# A nanobody against a PglD N-terminal domain-containing protein

A lone aspartate stood out at this site, set in a loop beside strands rich in hydrophobic side chains. It belonged to the target, a PglD N-terminal domain-containing protein from Thauera, and the binder facing it was a nanobody. Every structure and binding change described here came from a computational model, and none was observed in an experiment.

The target sequence, possibly one domain of the protein: MRKIMLIGAGAGVSEEAVRAAFARIAPVEWVIIVRDGNPELPLILVAADVSHIGVYDVLVRADGLSLAGKRVRAHAVLR

The starting nanobody: QVQLVESGGGLVQAGDSLRLSCAASGRFDWFTTVGWFRQALGKEREFVAVIFYFVGITYYTDSVKGRFTISRDNAKNTVYLQMNSLKPEDTAVYYCARPDKLPGGFIRNKDNYQYWGQGTQVTVSS

Predicted structure:
């Protein structure tokens, strides 16, 4: 299980939309959206099972996802 | 069990600077937040600043923006709060805090934090 941060989604992004979009890439355990930091730039945390396709493939597919009308950048800690 | 130890508090005059430290036992994860909160006499504990430890993203309450800076030293497993241009209204006990395993969706809310330091007193005289 790896934790992936998505940055740059539209302010109106929902947990359901994130889960639905990310589930096409890898199985999702949970999603947390941090809204009270910068409301215009919510931070999205996804716990996903990367064992089937590997973390690099997950990051490549997650980077640039369109969420609430904007494309996100994806980050994962290699360690 | 996570332990947090604050240091660096003291009595200073308005306009002075102080640096608070929050040393943690164990390691921070890439998603860990560390927040500074403060509690003035007779008031609720309030949010001051937060850092996402690994990625370095920071947020501040409006009253301290431009005066306070939160930072970290990965090698020492330590978070700092640099407080410049201190005012009497900054007088409070300052606490560092972190969530258990995962950040909550509301990083400014004290109820999202399960581990707290003992607090360090900052007193700013006019």

Numbering runs sequentially along each chain and follows no antibody scheme.

The aspartate was target Asp36, and the nanobody's CDR3 met it with Phe106, Ile107 and Arg108, the latter two through hydrogen bonds. In CDR1, Trp30 lay against target Lys3, Ile4, Met5 and Val77, and Phe31 against Lys3. CDR2 spread over target Met5, Gly37, Asn38, Leu43 and Val77.

A script chose the replacements, all of them in the nanobody. Each design was made from, and compared with, the working design, meaning the best one up to that point.

## Phe52 to Asn, Gly104 to Arg, Ile107 to His

The first design replaced Phe52 with Asn, Gly104 with Arg and Ile107 with His, and predicted affinity decreased sharply. The model could not place it reliably. Phe52 had covered target Met5 and Leu43, Gly104 had grazed Ile32, and Ile107 had rested on Val34 and Asp36. Putting polar groups against so much hydrophobic surface was plausibly costly, though no single replacement could be blamed.

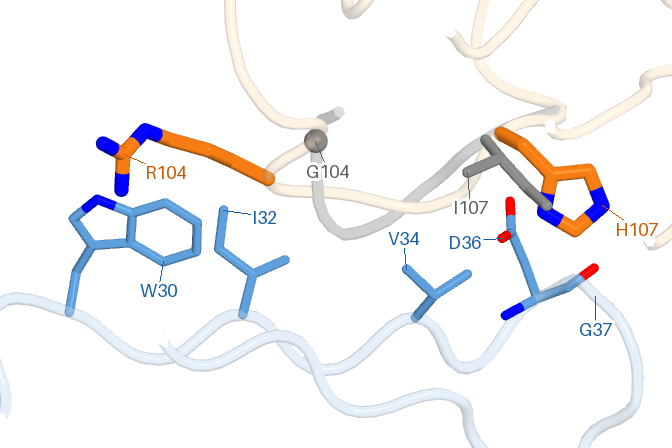
Ile107 to His and Gly104 to Arg, laid onto the earlier pose near target Ile32, Val34 and Asp36, with old side chains gray, new ones orange and target residues blue. The close-ups each come from a single predicted structure, whose polar contacts are dashed; some don't hold up in repeat predictions, and the text doesn't count them.

## Gly105 to Ala

Changing Gly105 to Ala left predicted affinity about level. This CDR3 glycine had skimmed the target from Ile32 to Asp36. Alanine made a backbone-to-backbone hydrogen bond with target Arg35, but the bond brought no evident benefit, and the glycine stayed.

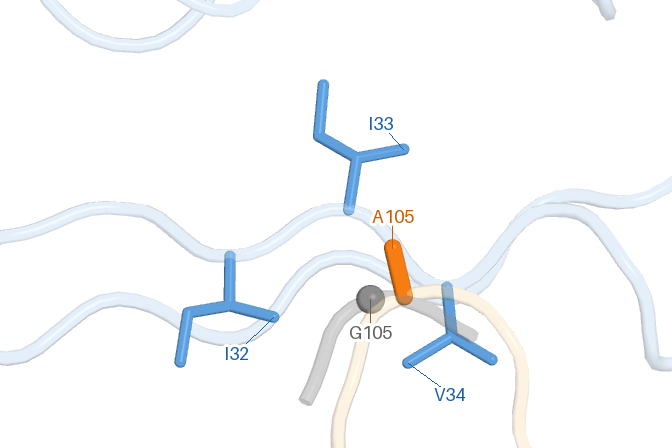
Gly105 to Ala beside target Ile32, Ile33 and Val34.

## Phe54 to Leu, Ile57 to Met, Arg108 to Ser

With Phe54 to Leu, Ile57 to Met and Arg108 to Ser, the design came out far behind in the prediction. No dependable complex emerged. Phe54 had sat on target Val77 and Ile57 on Leu43, while Arg108 had hydrogen-bonded to the backbone of Asp36 and Gly37. Serine is probably too short to do the same, although the CDR2 replacements may also have contributed.

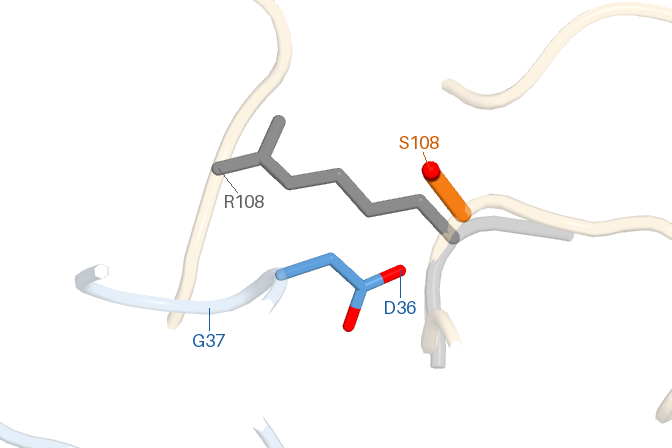
Arg108 to Ser, laid onto the earlier pose at target Asp36 and Gly37.

## Phe106 to Lys

Replacing Phe106 with Lys increased predicted affinity, and this became the working design. The ring had leaned on target Asp36, whereas lysine only brushed it and showed no salt bridge. Less contact was therefore no handicap. A flexible, positive side chain may simply have been a better neighbor for a carboxylate than a hydrophobic ring was.

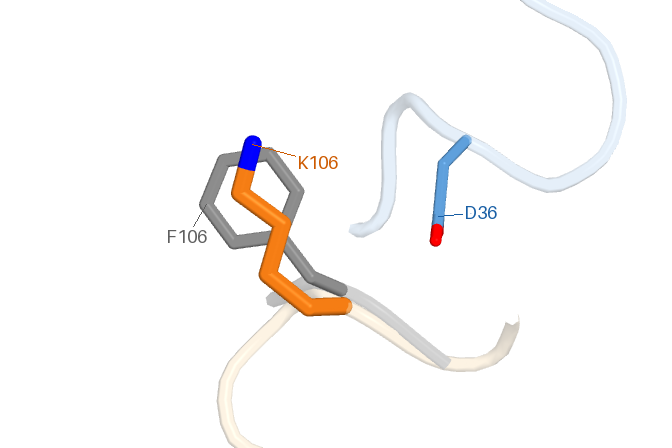
Phe106 to Lys next to target Asp36.

## Trp30 to Phe, Tyr53 to Trp, Gly104 to Ser

Next came Trp30 to Phe, Tyr53 to Trp and Gly104 to Ser, and predicted affinity increased greatly. All three were carried forward. In the preceding design, the nanobody's Trp30 had contacted target Met5, Ala76 and Val77; phenylalanine kept these and added Lys3 and His75. Position 53 had no consistent target contact before or after, and position 104 still just grazed Ile32.

Nearby, the nanobody's Asp29 gained a salt bridge with target Lys3, and Phe31 reached the target's own Trp30, while Pro103 eased away from target Leu45. The smaller ring may have let CDR1 settle more closely, but the credit belonged to the replacements as a group.

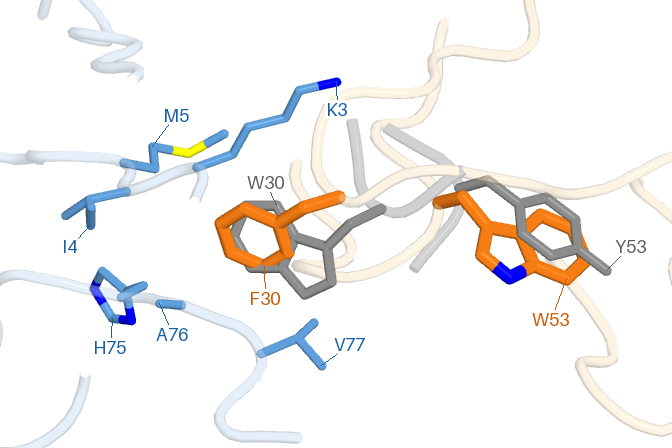
Trp30 to Phe and Tyr53 to Trp, with target Lys3, Met5, His75, Ala76 and Val77.

## Trp53 to Tyr, Pro103 to Leu, Lys106 to Gly

Trp53 to Tyr, Pro103 to Leu and Lys106 to Gly together brought a large decrease in predicted affinity. The binding position became uncertain, which the old contacts did little to explain. Trp53 had no regular partner, Pro103 only skimmed target Ile32 and Leu45, and Lys106 brushed Asp36. Removing a proline and adding a glycine may have made CDR3 too flexible.

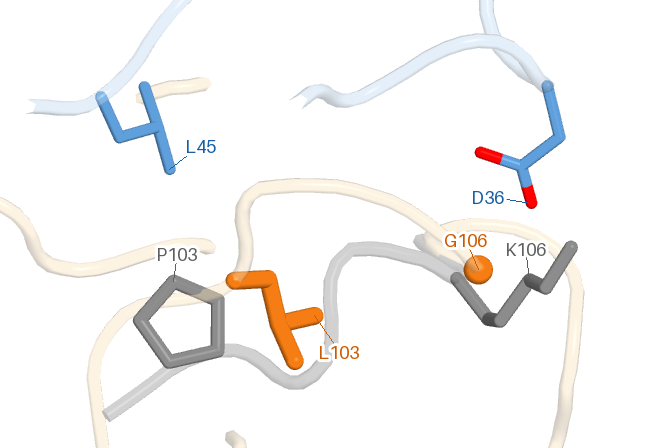
Pro103 to Leu and Lys106 to Gly, laid onto the earlier pose near target Leu45 and Asp36.

## Phe31 to Trp, Ile57 to Leu, Lys106 to Asn

A design carrying Phe31 to Trp, Ile57 to Leu and Lys106 to Asn fell far behind in the prediction. It had no trustworthy docked structure. Phe31 had been nestled among target Lys3, Ile4, Met5, Trp30 and Leu45, where a larger ring might not fit. The design also reshaped the side chain on target Leu43 and removed the positive charge near Asp36, so the cause stayed open.

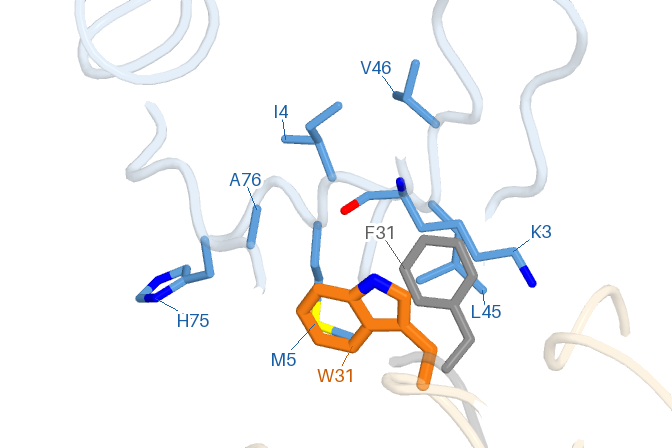
Phe31 to Trp, laid onto the earlier pose among target Lys3, Ile4, Met5 and Leu45.

## Asp29 to Lys, Phe31 to Ile, Phe52 to His

Predicted affinity decreased steeply with Asp29 to Lys, Phe31 to Ile and Phe52 to His. The model found no convincing placement. Lysine at position 29 would put a like charge where aspartate had paired with target Lys3. Meanwhile, both phenylalanines that had touched target Met5 were gone, one exchanged for a more polar ring. Any of these could have mattered.

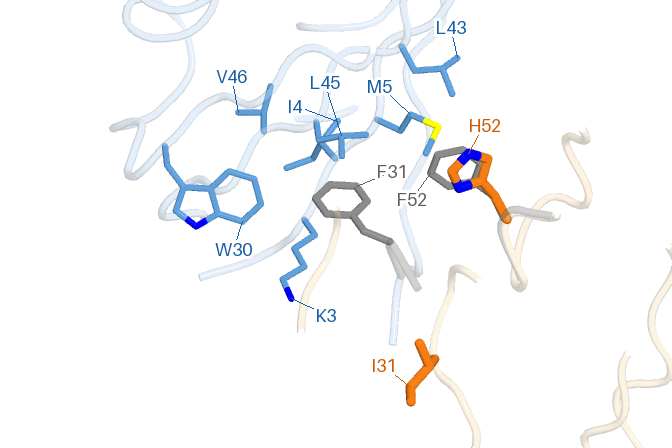
Phe31 to Ile and Phe52 to His, laid onto the earlier pose near target Met5, Leu43 and Leu45.

## Phe31 to Ile, Val55 to Ile, Ile107 to Val

The combination of Phe31 to Ile, Val55 to Ile and Ile107 to Val came out far behind in the prediction. Ile31 retained only target Leu45, and Ile55 moved from Met5 to Val77. Val107 preserved both the Val34 contact and the backbone hydrogen bond to Asp36. Elsewhere, the nanobody's Phe30 lost target Met5 and His75, and Asp29 sat less closely against Lys3. Although every replacement was hydrophobic, the cover over Met5 thinned, which may explain the result.

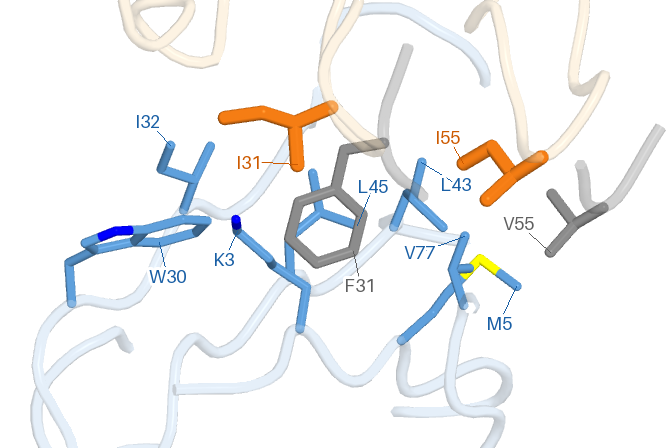
Phe31 to Ile and Val55 to Ile, with target Met5, Leu45 and Val77.

## Asp29 to Glu, Ile57 to Met, Pro103 to Tyr

When Asp29 went to Glu, Ile57 to Met and Pro103 to Tyr, predicted affinity decreased. Glutamate kept the charge but lost the salt bridge to target Lys3. Met57 still met Leu43, and Tyr103 pressed on Ile32 and Leu45, which proline had only grazed.

The nanobody's Phe30 gained target Ile4 and Ile107 gained Gly37, but Phe31 lost Ile4 and Met5, and Leu102 lost the target's Trp30. The new packing apparently did not make up for what was given away.

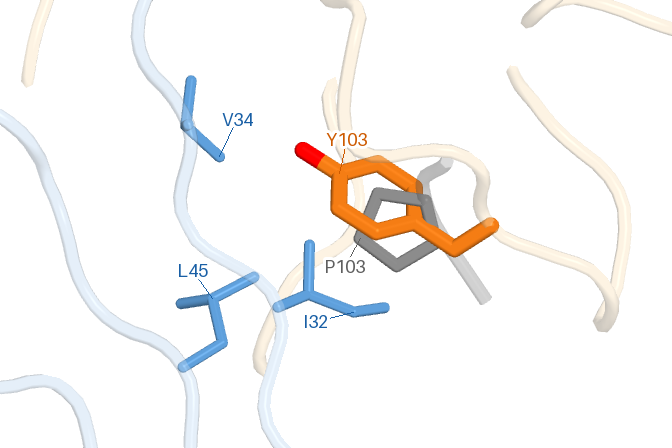
Pro103 to Tyr beside target Ile32, Val34 and Leu45.

## Asp29 to Tyr

On its own, Asp29 to Tyr caused a large decrease in predicted affinity. Tyrosine found no lasting partner, and the nanobody shifted. Its Phe30 left target Lys3, Met5 and His75, while Val55 picked up Ile7 and His75, and Ile57 also reached Ile7. This suggested that the salt bridge from Asp29 to Lys3 had helped hold CDR1 in place.

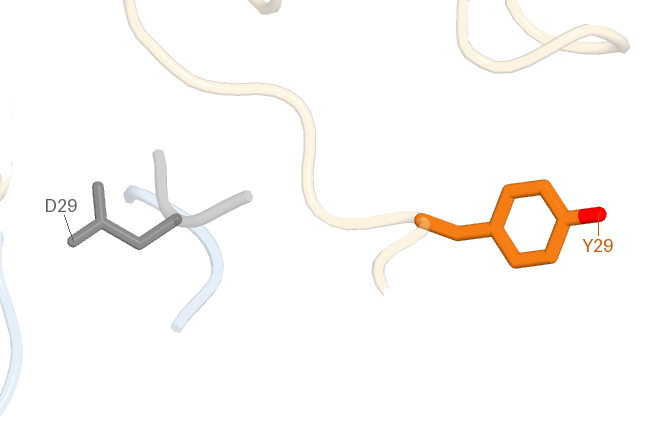
Asp29 to Tyr, with the old binder laid onto the new pose and no target residue close enough to be drawn.

## Phe30 to Tyr, Tyr59 to Phe, Gly105 to Tyr

Phe30 to Tyr, Tyr59 to Phe and Gly105 to Tyr put the design far behind in the prediction. Its placement was unreliable. A hydroxyl was added to the ring that had lain between target Met5 and Val77, and another was taken from the ring beside Gly37, Asn38 and Leu43. Tyrosine at position 105 also brought bulk where glycine had run close along the target.

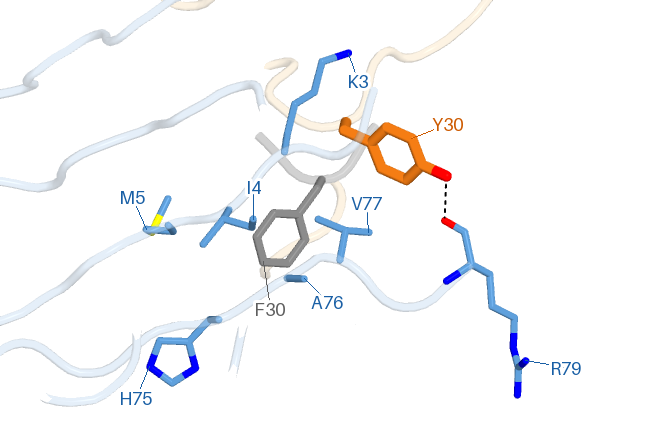
Phe30 to Tyr among target Lys3, Met5, His75, Ala76 and Val77.

## Phe30 to Tyr, Ile57 to Leu, Gly105 to Ala

Combining Phe30 to Tyr with Ile57 to Leu and Gly105 to Ala decreased predicted affinity greatly. Again the model gave no secure complex. Ala105 had been neutral in the starting design, which turned suspicion toward the other replacements. A hydroxyl may have been unwelcome in the largely nonpolar patch around target Met5 and Val77, or leucine may have fitted poorly against Leu43.

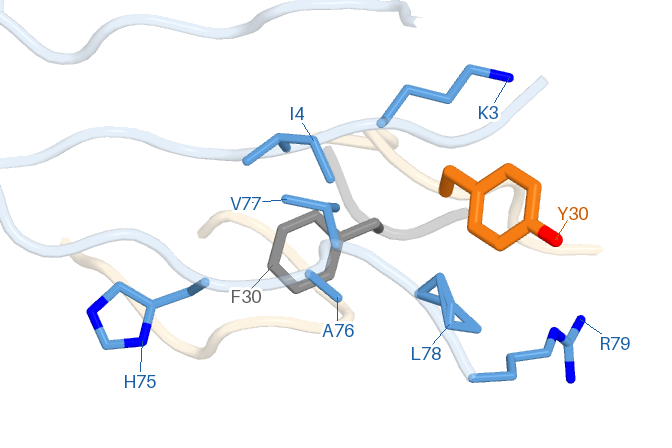
Phe30 to Tyr near target Lys3, His75, Ala76 and Val77.

## Phe31 to Trp

Taken alone, Phe31 to Trp came out far behind in the prediction. Tryptophan kept target Lys3 and Leu45 but lost Ile4, Met5 and Trp30. The larger ring contacted less of the target, perhaps because it could not enter the space that phenylalanine had occupied.

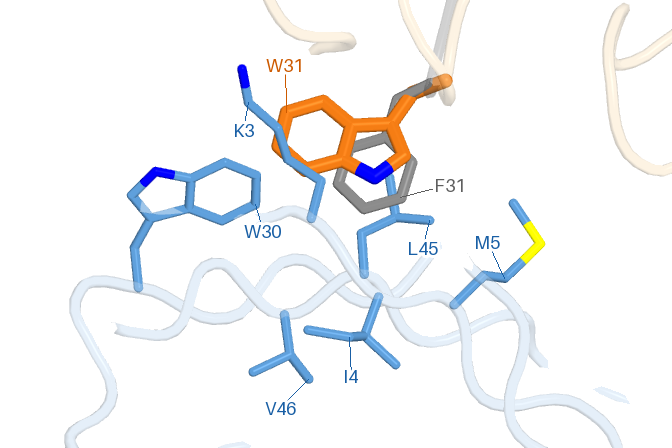
Phe31 to Trp with target Lys3, Ile4, Met5, Trp30 and Leu45.

## Phe31 to Tyr, Ile107 to Pro, Asn109 to Leu

A large decrease in predicted affinity followed Phe31 to Tyr, Ile107 to Pro and Asn109 to Leu. No credible arrangement was found. Tyrosine lengthened the ring that had sat by target Met5 and Leu45, and leucine replaced a polar group that had brushed Asp36. Proline, which has no backbone NH, may have disturbed the backbone hydrogen bond from position 107 to Asp36.

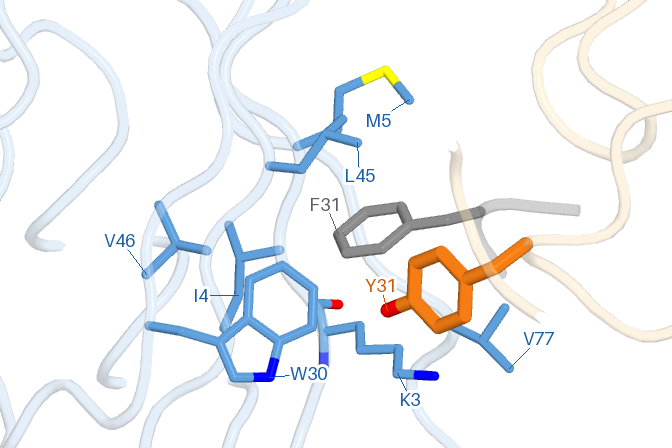
Phe31 to Tyr, laid onto the earlier pose among target Lys3, Met5, Trp30 and Leu45.

## Asp29 to Thr, Phe30 to Tyr, Arg108 to Ser

With Asp29 to Thr, Phe30 to Tyr and Arg108 to Ser, predicted affinity decreased heavily. The model could not settle on a complex. Threonine lacked the charge that had paired with target Lys3, tyrosine added polarity near Met5, and serine lacked arginine's reach toward Asp36 and Gly37. Both ends of the interface may have been weakened at once.

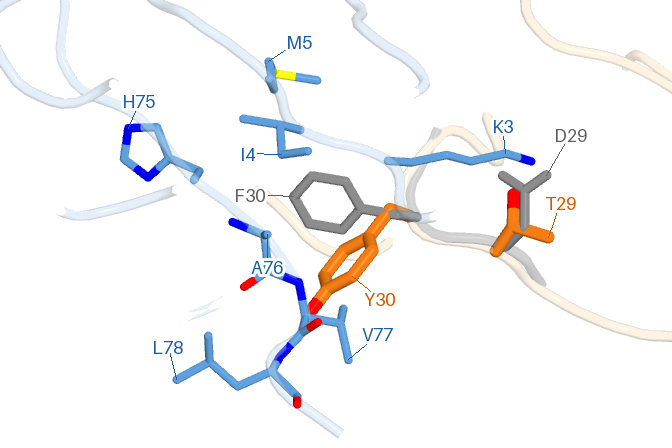
Phe30 to Tyr and Asp29 to Thr, laid onto the earlier pose near target Lys3, Met5 and Val77.

## Phe31 to Val

Phe31 to Val left predicted affinity essentially unchanged, and the working design kept its phenylalanine. Valine touched only target Lys3 and Leu45, just as tryptophan had, so contacts alone did not explain their different outcomes. The position may have tolerated a smaller side chain more readily than a larger one.

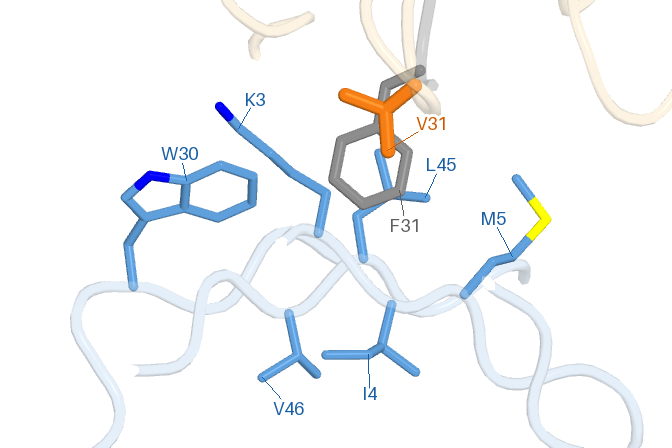
Phe31 to Val with target Lys3, Ile4, Met5, Trp30 and Leu45.

## The final design

The best design overall carried Trp30 to Phe, Tyr53 to Trp, Gly104 to Ser and Phe106 to Lys. It came out far ahead of the start in the prediction, with a confidently modelled interface.

Its sequence: QVQLVESGGGLVQAGDSLRLSCAASGRFDFFTTVGWFRQALGKEREFVAVIFWFVGITYYTDSVKGRFTISRDNAKNTVYLQMNSLKPEDTAVYYCARPDKLPSGKIRNKDNYQYWGQGTQVTVSS

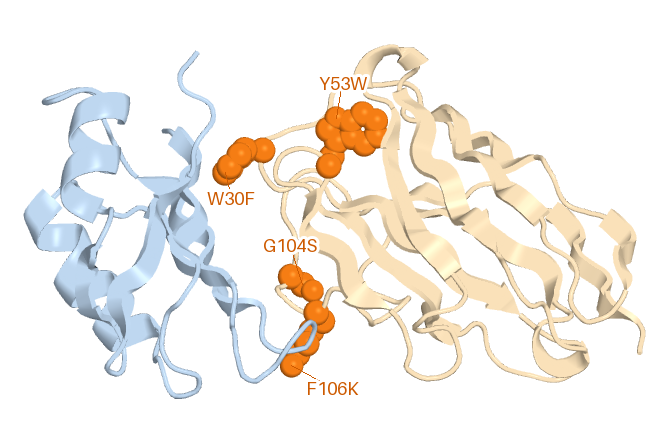
The whole final complex, with the target pale blue, the binder pale orange and side chains that differ from the start as orange spheres.

## What this target wanted

The predictions favored a hydrophobic center with a polar attachment at each end. At one end, the nanobody's Asp29 paired with target Lys3. At the other, Ile107 and Arg108 hydrogen-bonded to the target's Asp36 loop, with lysine preferred to phenylalanine at position 106.

Between them, the favored design used Phe30, Phe31, Phe52 and Val55 to cover target Met5, Phe54 for Val77, Ile57 and Tyr59 for Leu43, and Leu102 for the target's Trp30. Valine served about as well as phenylalanine at position 31.

The clearest things to avoid, according to the predictions, were tyrosine at position 29 and tryptophan at position 31, each tested alone. Other replacements of Asp29, tyrosine at 30, polar residues at 52 and serine at 108 also appeared only in designs that fell behind, but always alongside other changes, so those warnings were less certain.